# Exploring a nanobody against a Paenibacillus nucleotidyltransferase family protein

The target is a nucleotidyltransferase family protein from Paenibacillus.

Target sequence: MASQDGELQLRLIHTLSQSPILNALFTAAQSLEPLPYYIGAGCLVQTVWNELTGRPLNYGISDIDIIYFNDNDLSYAAENKVVERAKTLFSHLPFPVDIKNQARVHLWYQDKFGIELRPYSSLEDAINSWPTTATCLGARLNSDHRWQIYAPYGLEDLFGLIVRPNKALIDEGIYYSKTHKWSRKWPELHIASW

Starting nanobody, numbered sequentially along its chain: QVQLQESGGGLVQPGSSLRLSCAASGFSFSGHVMHWVRQAPGKGPEWVSSISADGSKKNYATSVKGRFSISRDNPSKTLYLQMNSLRPEDSAVYYCAALDRKRRGYLVTIELYRGQGTQVTVSS

Co-folded model of the target and the binder:
Amino acid sequence: MASQDGELQLRLIHTLSQSPILNALFTAAQSLEPLPYYIGAGCLVQTVWNELTGRPLNYGISDIDIIYFNDNDLSYAAENKVVERAKTLFSHLPFPVDIKNQARVHLWYQDKFGIELRPYSSLEDAINSWPTTATCLGARLNSDHRWQIYAPYGLEDLFGLIVRPNKALIDEGIYYSKTHKWSRKWPELHIASW
Amino acid sequence: QVQLQESGGGLVQPGSSLRLSCAASGFSFSGHVMHWVRQAPGKGPEWVSSISADGSKKNYATSVKGRFSISRDNPSKTLYLQMNSLRPEDSAVYYCAALDRKRRGYLVTIELYRGQGTQVTVSS
Repeated sequence: MASQDGELQLRLIHTLSQSPILNALFTAAQSLEPLPYYIGAGCLVQTVWNELTGRPLNYGISDIDIIYFNDNDLSYAAENKVVERAKTLFSHLPFPVDIKNQARVHLWYQDKFGIELRPYSSLEDAINSWPTTATCLGARLNSDHRWQIYAPYGLEDLFGLIVRPNKALIDEGIYYSKTHKWSRKWPELHIASW
Repeated sequence: QVQLQESGGGLVQPGSSLRLSCAASGFSFSGHVMHWVRQAPGKGPEWVSSISADGSKKNYATSVKGRFSISRDNPSKTLYLQMNSLRPEDSAVYYCAALDRKRRGYLVTIELYRGQGTQVTVSS
């Protein structure tokens, strides 16, 4: 890995650590252990964009996404137990927290979006398909105080305010719908063409 | 048990020099890449410089290249930042940080320690 990666990872951690809301989120999420999980990219990326553009760190953030992976029980009832636990666990946060088992997304994705999706094999497999290179990002702070950061396309686009499509699972219409919404909140973003 | 203690900050005039020190204990200093990071009031954190575990590779942010020099003394577990030709925009709290990372593909696990910081103020 290039010598500059430690720089951006340190910047990411430092930036996220300045947000009292994200600190509370990362700490509370540790109770999900030993389930594999990540805090999803939305709130992480938006916090970084806010710092880079001189805005309050929580500007434009409306919800928090958490993904976890449990392929031992794909039932709705099992996922709902995790959802109900998360309501208690994150009740002190000012944003709704959405939590979904990535191992069962294929069971409802086709009905909702009309696109057949093969089962994800891991959280990383799911993150690899997220809409843009900057938003292919998951992070967690472990109970032993070590960070885990998964960024299959690196952090350079994120810190460069560059939005670039990841075409694995979306189309041009979905891409521009998302990026036009973001551009209204962060006009500094450089939206790469499809 | 891990401690990083920065010192050497102060109030100086533009064009002055300062040397920051960071005393480390409670971890394998010689096994970590060391960093300086700074943060001015109302601004986000800015990475300043890094130095490899053995001291052989040094990197600098564009804003300080040619003016700042990072060094380390592994026997004394001390990190240094020599800051020359200081400008008002260099005013910030300066933190030293130790970062050790393990990579498996695109997943990075990061062990990070950071000190309390030392204030540098450059004012005419």

All structures and binding outcomes here come from computation, and none has been measured.

## Round 1: T109→F

What happens when binder T109, in CDR3, becomes phenylalanine? The predicted effect is strongly negative against the starting design, our first reference. Threonine rests against target R146 and Q148 and hydrogen-bonds to Q148, whereas the variant cannot be placed reliably. The missing hydroxyl or the ring's bulk may be responsible.

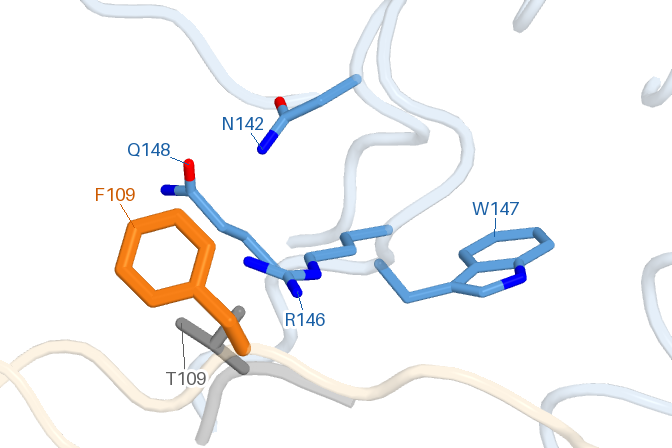
T109→F near target R146 and Q148, with the old side chain gray, the new one orange and target residues blue. The close-ups each come from a single predicted structure, whose polar contacts are dashed; the text goes by what most predictions agree on, which may be fewer bonds.

## Round 2: R101→H

How does histidine compare with arginine at CDR3 position 101? It has a large negative predicted effect. Arginine hydrogen-bonds to target Q9, while histidine leaves the binding arrangement uncertain, perhaps because it has less reach and is usually uncharged.

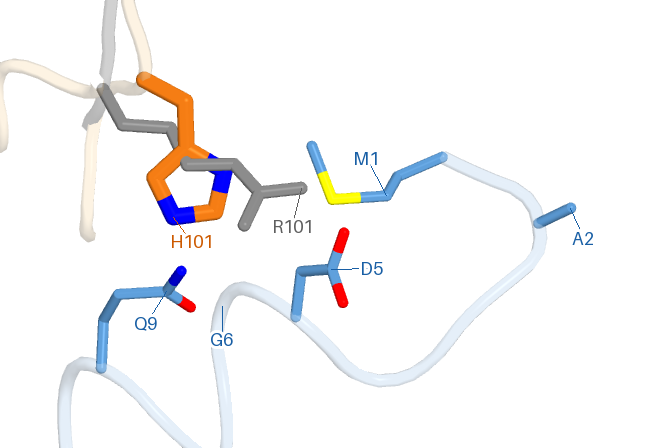
R101→H near target D5, G6 and Q9.

## Round 3: R103→E, L107→D and V108→N

What do these three CDR3 changes do together? The prediction is strongly negative. In the reference, binder R103 forms a salt bridge with target D5, binder L107 meets target Q148 and Y150, and binder V108 touches target Q9 and pairs backbones with I149. The variant has no dependable pose. Charge reversal and lost hydrophobic surface are plausible but inseparable causes.

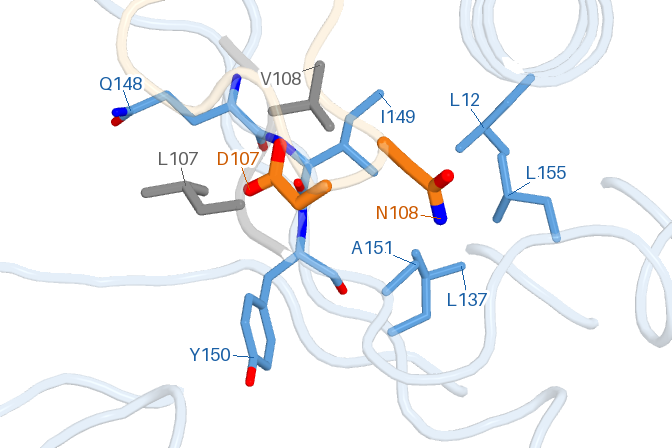
V108→N and L107→D laid onto the reference pose, near target Q148, I149 and Y150.

## Round 4: I110→V

Does removing one carbon at CDR3 position 110 matter? Yes, the predicted effect is negative. Isoleucine lies against target Q9 and I13, and its backbone hydrogen-bonds to that of W147. With valine the pose is uncertain, suggesting that the extra carbon helps seat the loop.

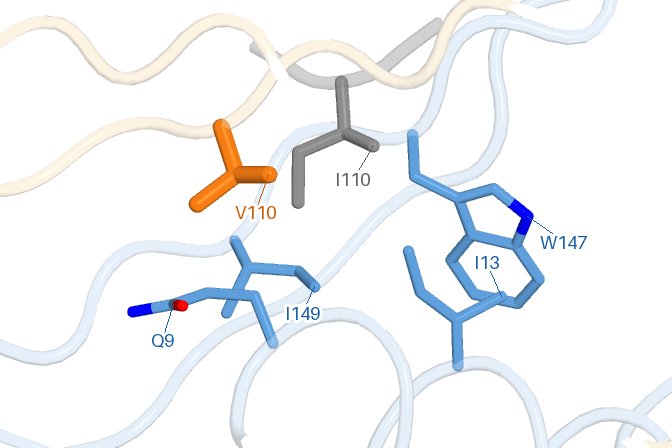
I110→V beside target Q9, I13 and W147.

## Round 5: L112→I

What if CDR3's L112 becomes its isomer, isoleucine? The predicted effect is positive, and this variant becomes the reference. Both residues contact L10 and I13 on the target helix. Binder L99 and R101 now reach target G6, while binder R114 leaves target H14. Branching nearer the backbone may fit this hydrophobic patch better.

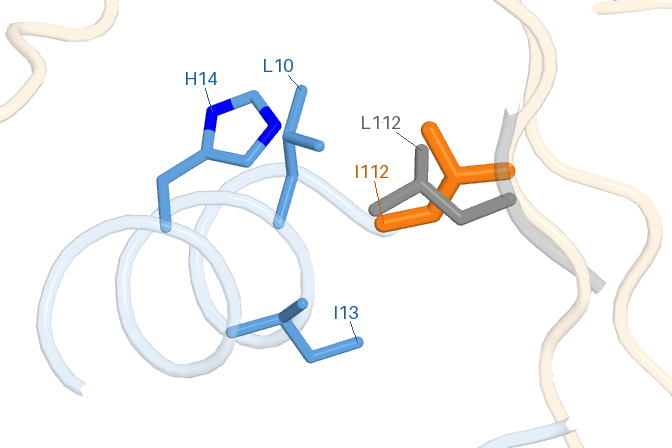
L112→I beside target L10, I13 and H14.

## Round 6: A97→S

What does a hydroxyl do at the base of CDR3? The predicted effect is neutral, so alanine stays. Alanine only grazes target L10, and serine makes no lasting contact. Some packing disappears elsewhere, including that of binder V37 and I112 on target L10, apparently at little cost.

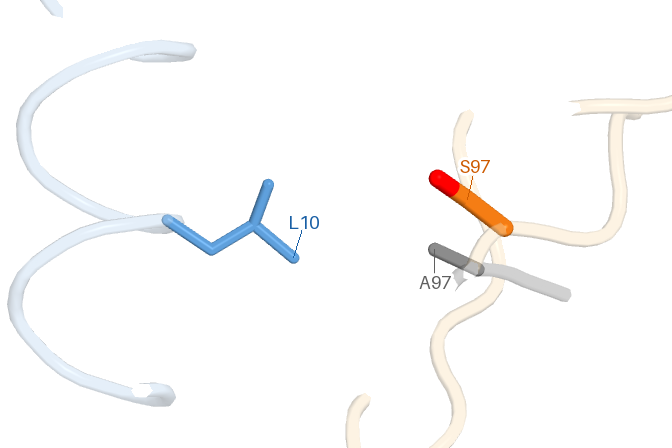
A97→S near target L10.

## Round 7: N59→K

How does lysine fare at CDR2 position 59? Its predicted effect is positive, and the change is carried forward. Asparagine hydrogen-bonds to target E7; lysine lies along E7 and forms salt bridges with both it and D5. Complementing these acids may outweigh packing lost elsewhere, at least in this reference.

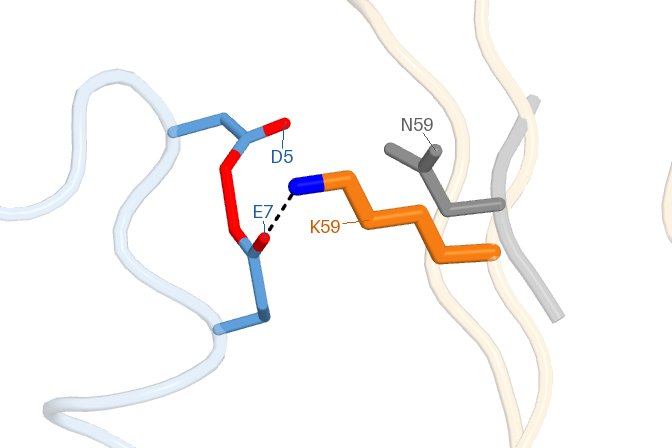
N59→K beside target D5 and E7.

## Round 8: I112→M

What about methionine at CDR3 position 112? The result is a large negative predicted effect. Where isoleucine sits against target L10 and I13, methionine merely brushes L10 and H14. Binder K59 also loses its salt bridge to target D5. A flexible, unbranched chain seems to fit poorly despite being hydrophobic.

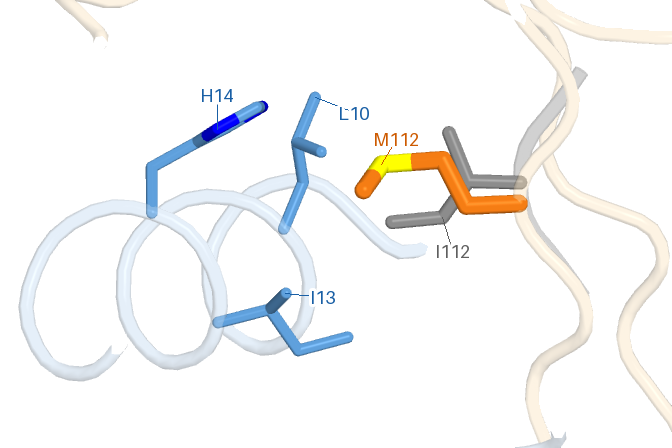
I112→M near target L10, I13 and H14.

## Round 9: H35→K

What follows when CDR1's H35 becomes lysine? The predicted effect is sharply negative. Histidine rests on target L10, while the variant finds no convincing placement. Burying a charge beside leucine is probably costly.

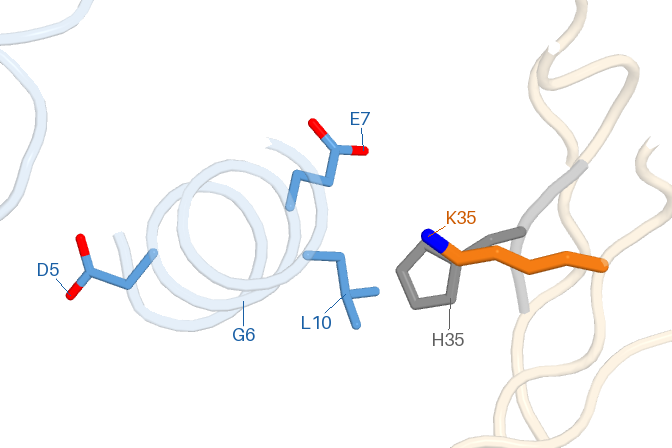
H35→K near target E7 and L10.

## Round 10: V33→A

How does the design respond to a smaller residue at CDR1 position 33? The prediction is positive, giving a new reference. Both valine and alanine touch target D5. Binder S50 gains contact with target E7, but the binder loses, among other contacts, its K59 salt bridge to target D5 and its R101 hydrogen bond to target Q9. These shifts do not readily explain the gain.

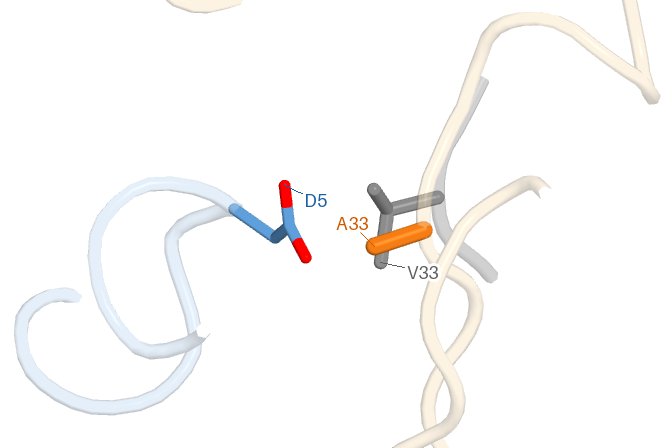
V33→A beside target D5.

## Round 11: G31→D, K58→S and K59→N

What comes of adding an acid to CDR1 and replacing two CDR2 lysines? Together they have a positive predicted effect, and all three enter the reference. Positions 31 and 58 make no stable target contact before or after. Position 59 trades its salt bridge with target E7 for a hydrogen bond, so charge there appears optional. The contacts do not reveal which change helps.

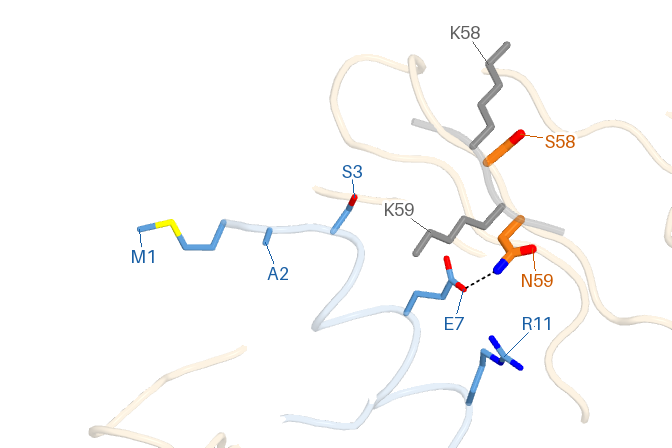
K59→N and K58→S near target E7 and R11.

## Round 12: S50→K

What does lysine do in place of CDR2's S50? Its predicted effect is strongly negative. Serine fits against target E7, which lysine hardly contacts despite its opposite charge. Binder H35 loses target L10, and binder V37 and P45 lose target H14, suggesting that the long chain crowds the helix.

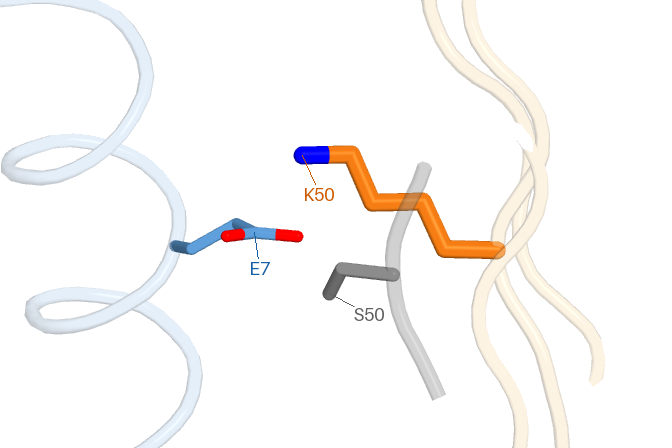
S50→K near target E7.

## Round 13: L107→I

Does branching matter at CDR3 position 107? The predicted effect is about neutral, and leucine remains. Isoleucine keeps target Q148 and Y150 and exchanges Y38 for E124, while binder T109 loses its hold on target Q148. Either hydrophobic shape seems acceptable.

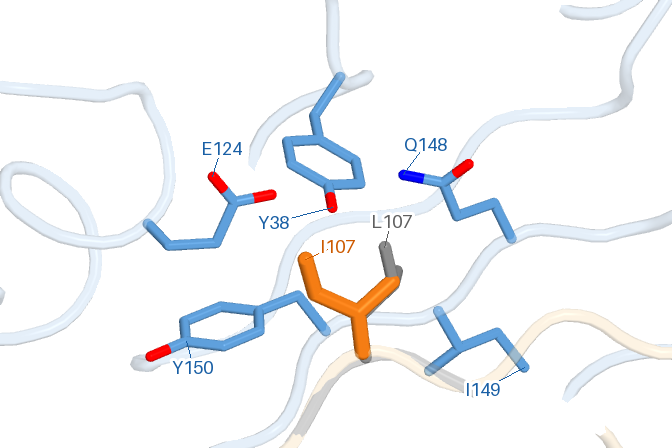
L107→I among target Y38, E124, Q148 and Y150.

## Round 14: S50→P

And proline at CDR2 position 50? The predicted effect is large and negative. Serine's contact with target E7 disappears, the binder shifts, and its V37 and P45 leave target H14. Proline's rigid ring and missing amide hydrogen may distort the local backbone.

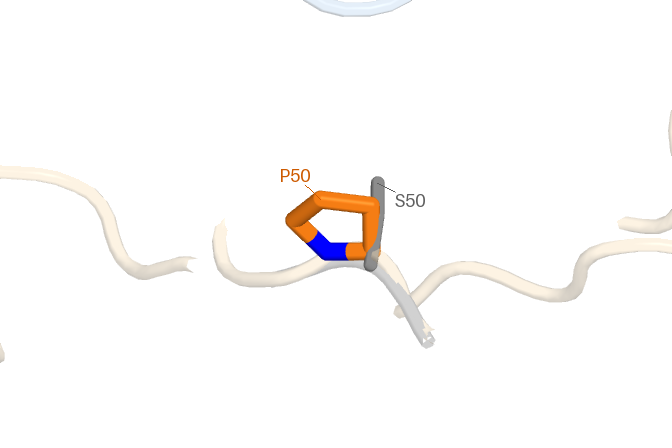
S50→P with the old binder laid onto the new pose and no target residue close enough to draw.

## Round 15: Y106→W, V108→L and T109→V

What if two CDR3 residues grow while a third loses its hydroxyl? The prediction is strongly negative. Position 106 still meets target Y150 and P152, and position 108 keeps its backbone bond to target I149 while adding Q9. However, valine cannot make threonine's hydrogen bond to target Q148, and binder L107 loses target Y38 and Q148. These losses may matter, though no single change is isolated.

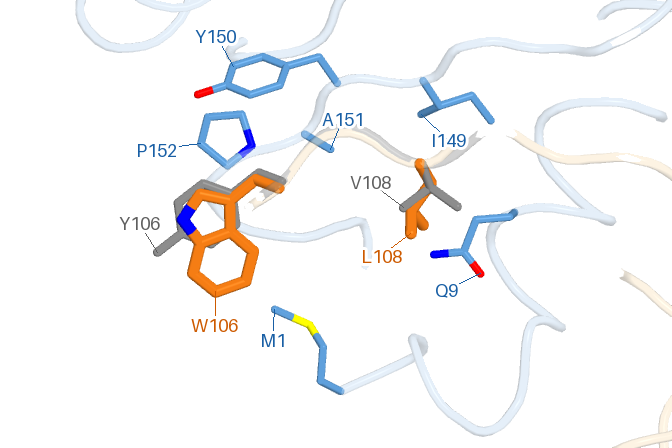
Y106→W and V108→L near target Q9, I149, Y150 and P152.

## Round 16: Y106→M, L107→Q and V108→T

How does this stretch of CDR3 fare with methionine, glutamine and threonine? A large negative effect is predicted. Position 106 keeps target Y150 but trades P152 for E124. Positions 107 and 108 now only skim the target, losing close packing and the backbone bond to I149. Taken together, this suggests that the target strand prefers aromatic and hydrophobic partners here.

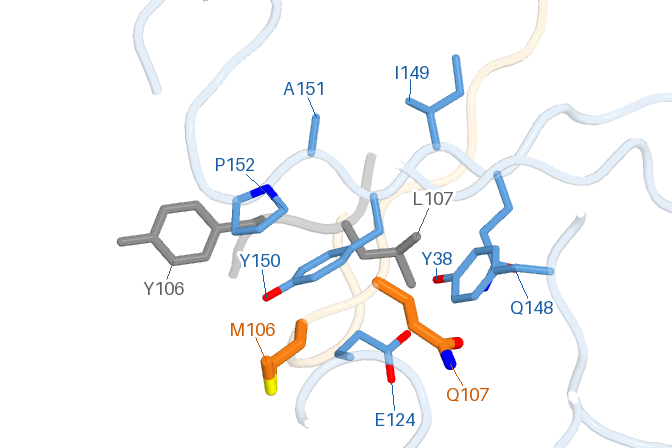
L107→Q and Y106→M near target Y38, E124, Q148 and Y150.

## Round 17: D31→M

Does replacing CDR1's D31 with methionine make a difference? The predicted effect is essentially neutral, so aspartate stays. Neither residue steadily touches the target, which may explain the tolerance.

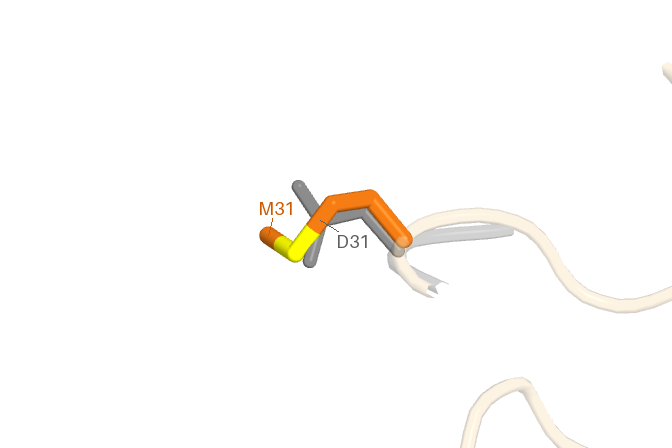
D31→M, with no target residue close enough to draw.

## Round 18: S28→A, R101→I and I112→P

What results from alanine in CDR1 with isoleucine and proline in CDR3? The combined predicted effect is strongly negative. Position 28 has no lasting contact either way, position 101 keeps target D5 but loses G6, and position 112 lets go of target L10 and I13. Lost helix packing is a plausible cause, but the changes cannot be judged separately.

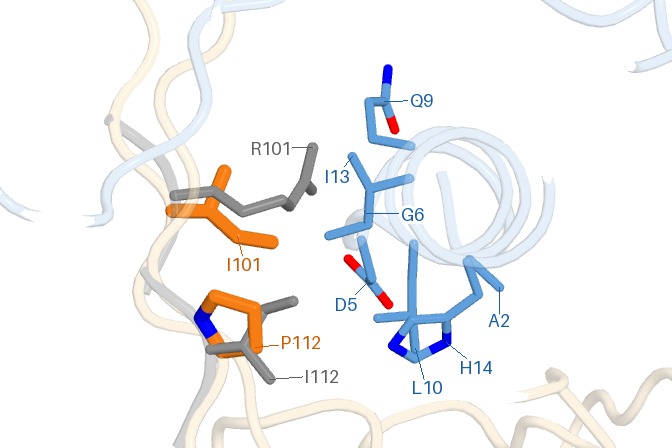
R101→I and I112→P near target D5, G6, L10 and I13.

## What this target wants from a binder

The best design is the reference from round 11, predicted to be far better than the start. It carries G31→D, V33→A, K58→S and L112→I, with position 59 back at asparagine.

Final sequence: QVQLQESGGGLVQPGSSLRLSCAASGFSFSDHAMHWVRQAPGKGPEWVSSISADGSKSNYATSVKGRFSISRDNPSKTLYLQMNSLRPEDSAVYYCAALDRKRRGYLVTIEIYRGQGTQVTVSS

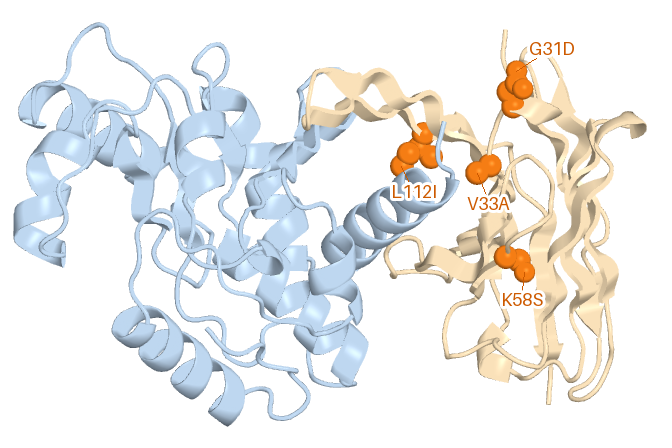
The final complex, with the target pale blue, the binder pale orange and side chains that differ from the start as orange spheres.

The predictions favor a binder that holds both the target's N-terminal helix and its R146–A151 strand. On the helix, they favor isoleucine at binder positions 110 and 112 against target I13, with binder H35, W47 and L99 around target L10, and framework V37 and P45 against target H14. Target E7 suits a small serine at binder position 50 and a hydrogen-bond donor at 59, while arginine is preferred at binder position 101, near target D5.

Along the strand, the models favor backbone pairing through binder V108 and I110, supported by tyrosine at 106, leucine or isoleucine at 107, and threonine at 109. They disfavor lysine at 35 or 50, proline at 50, histidine at 101, phenylalanine at 109, valine at 110, methionine at 112, and each of the combined CDR3 changes tried.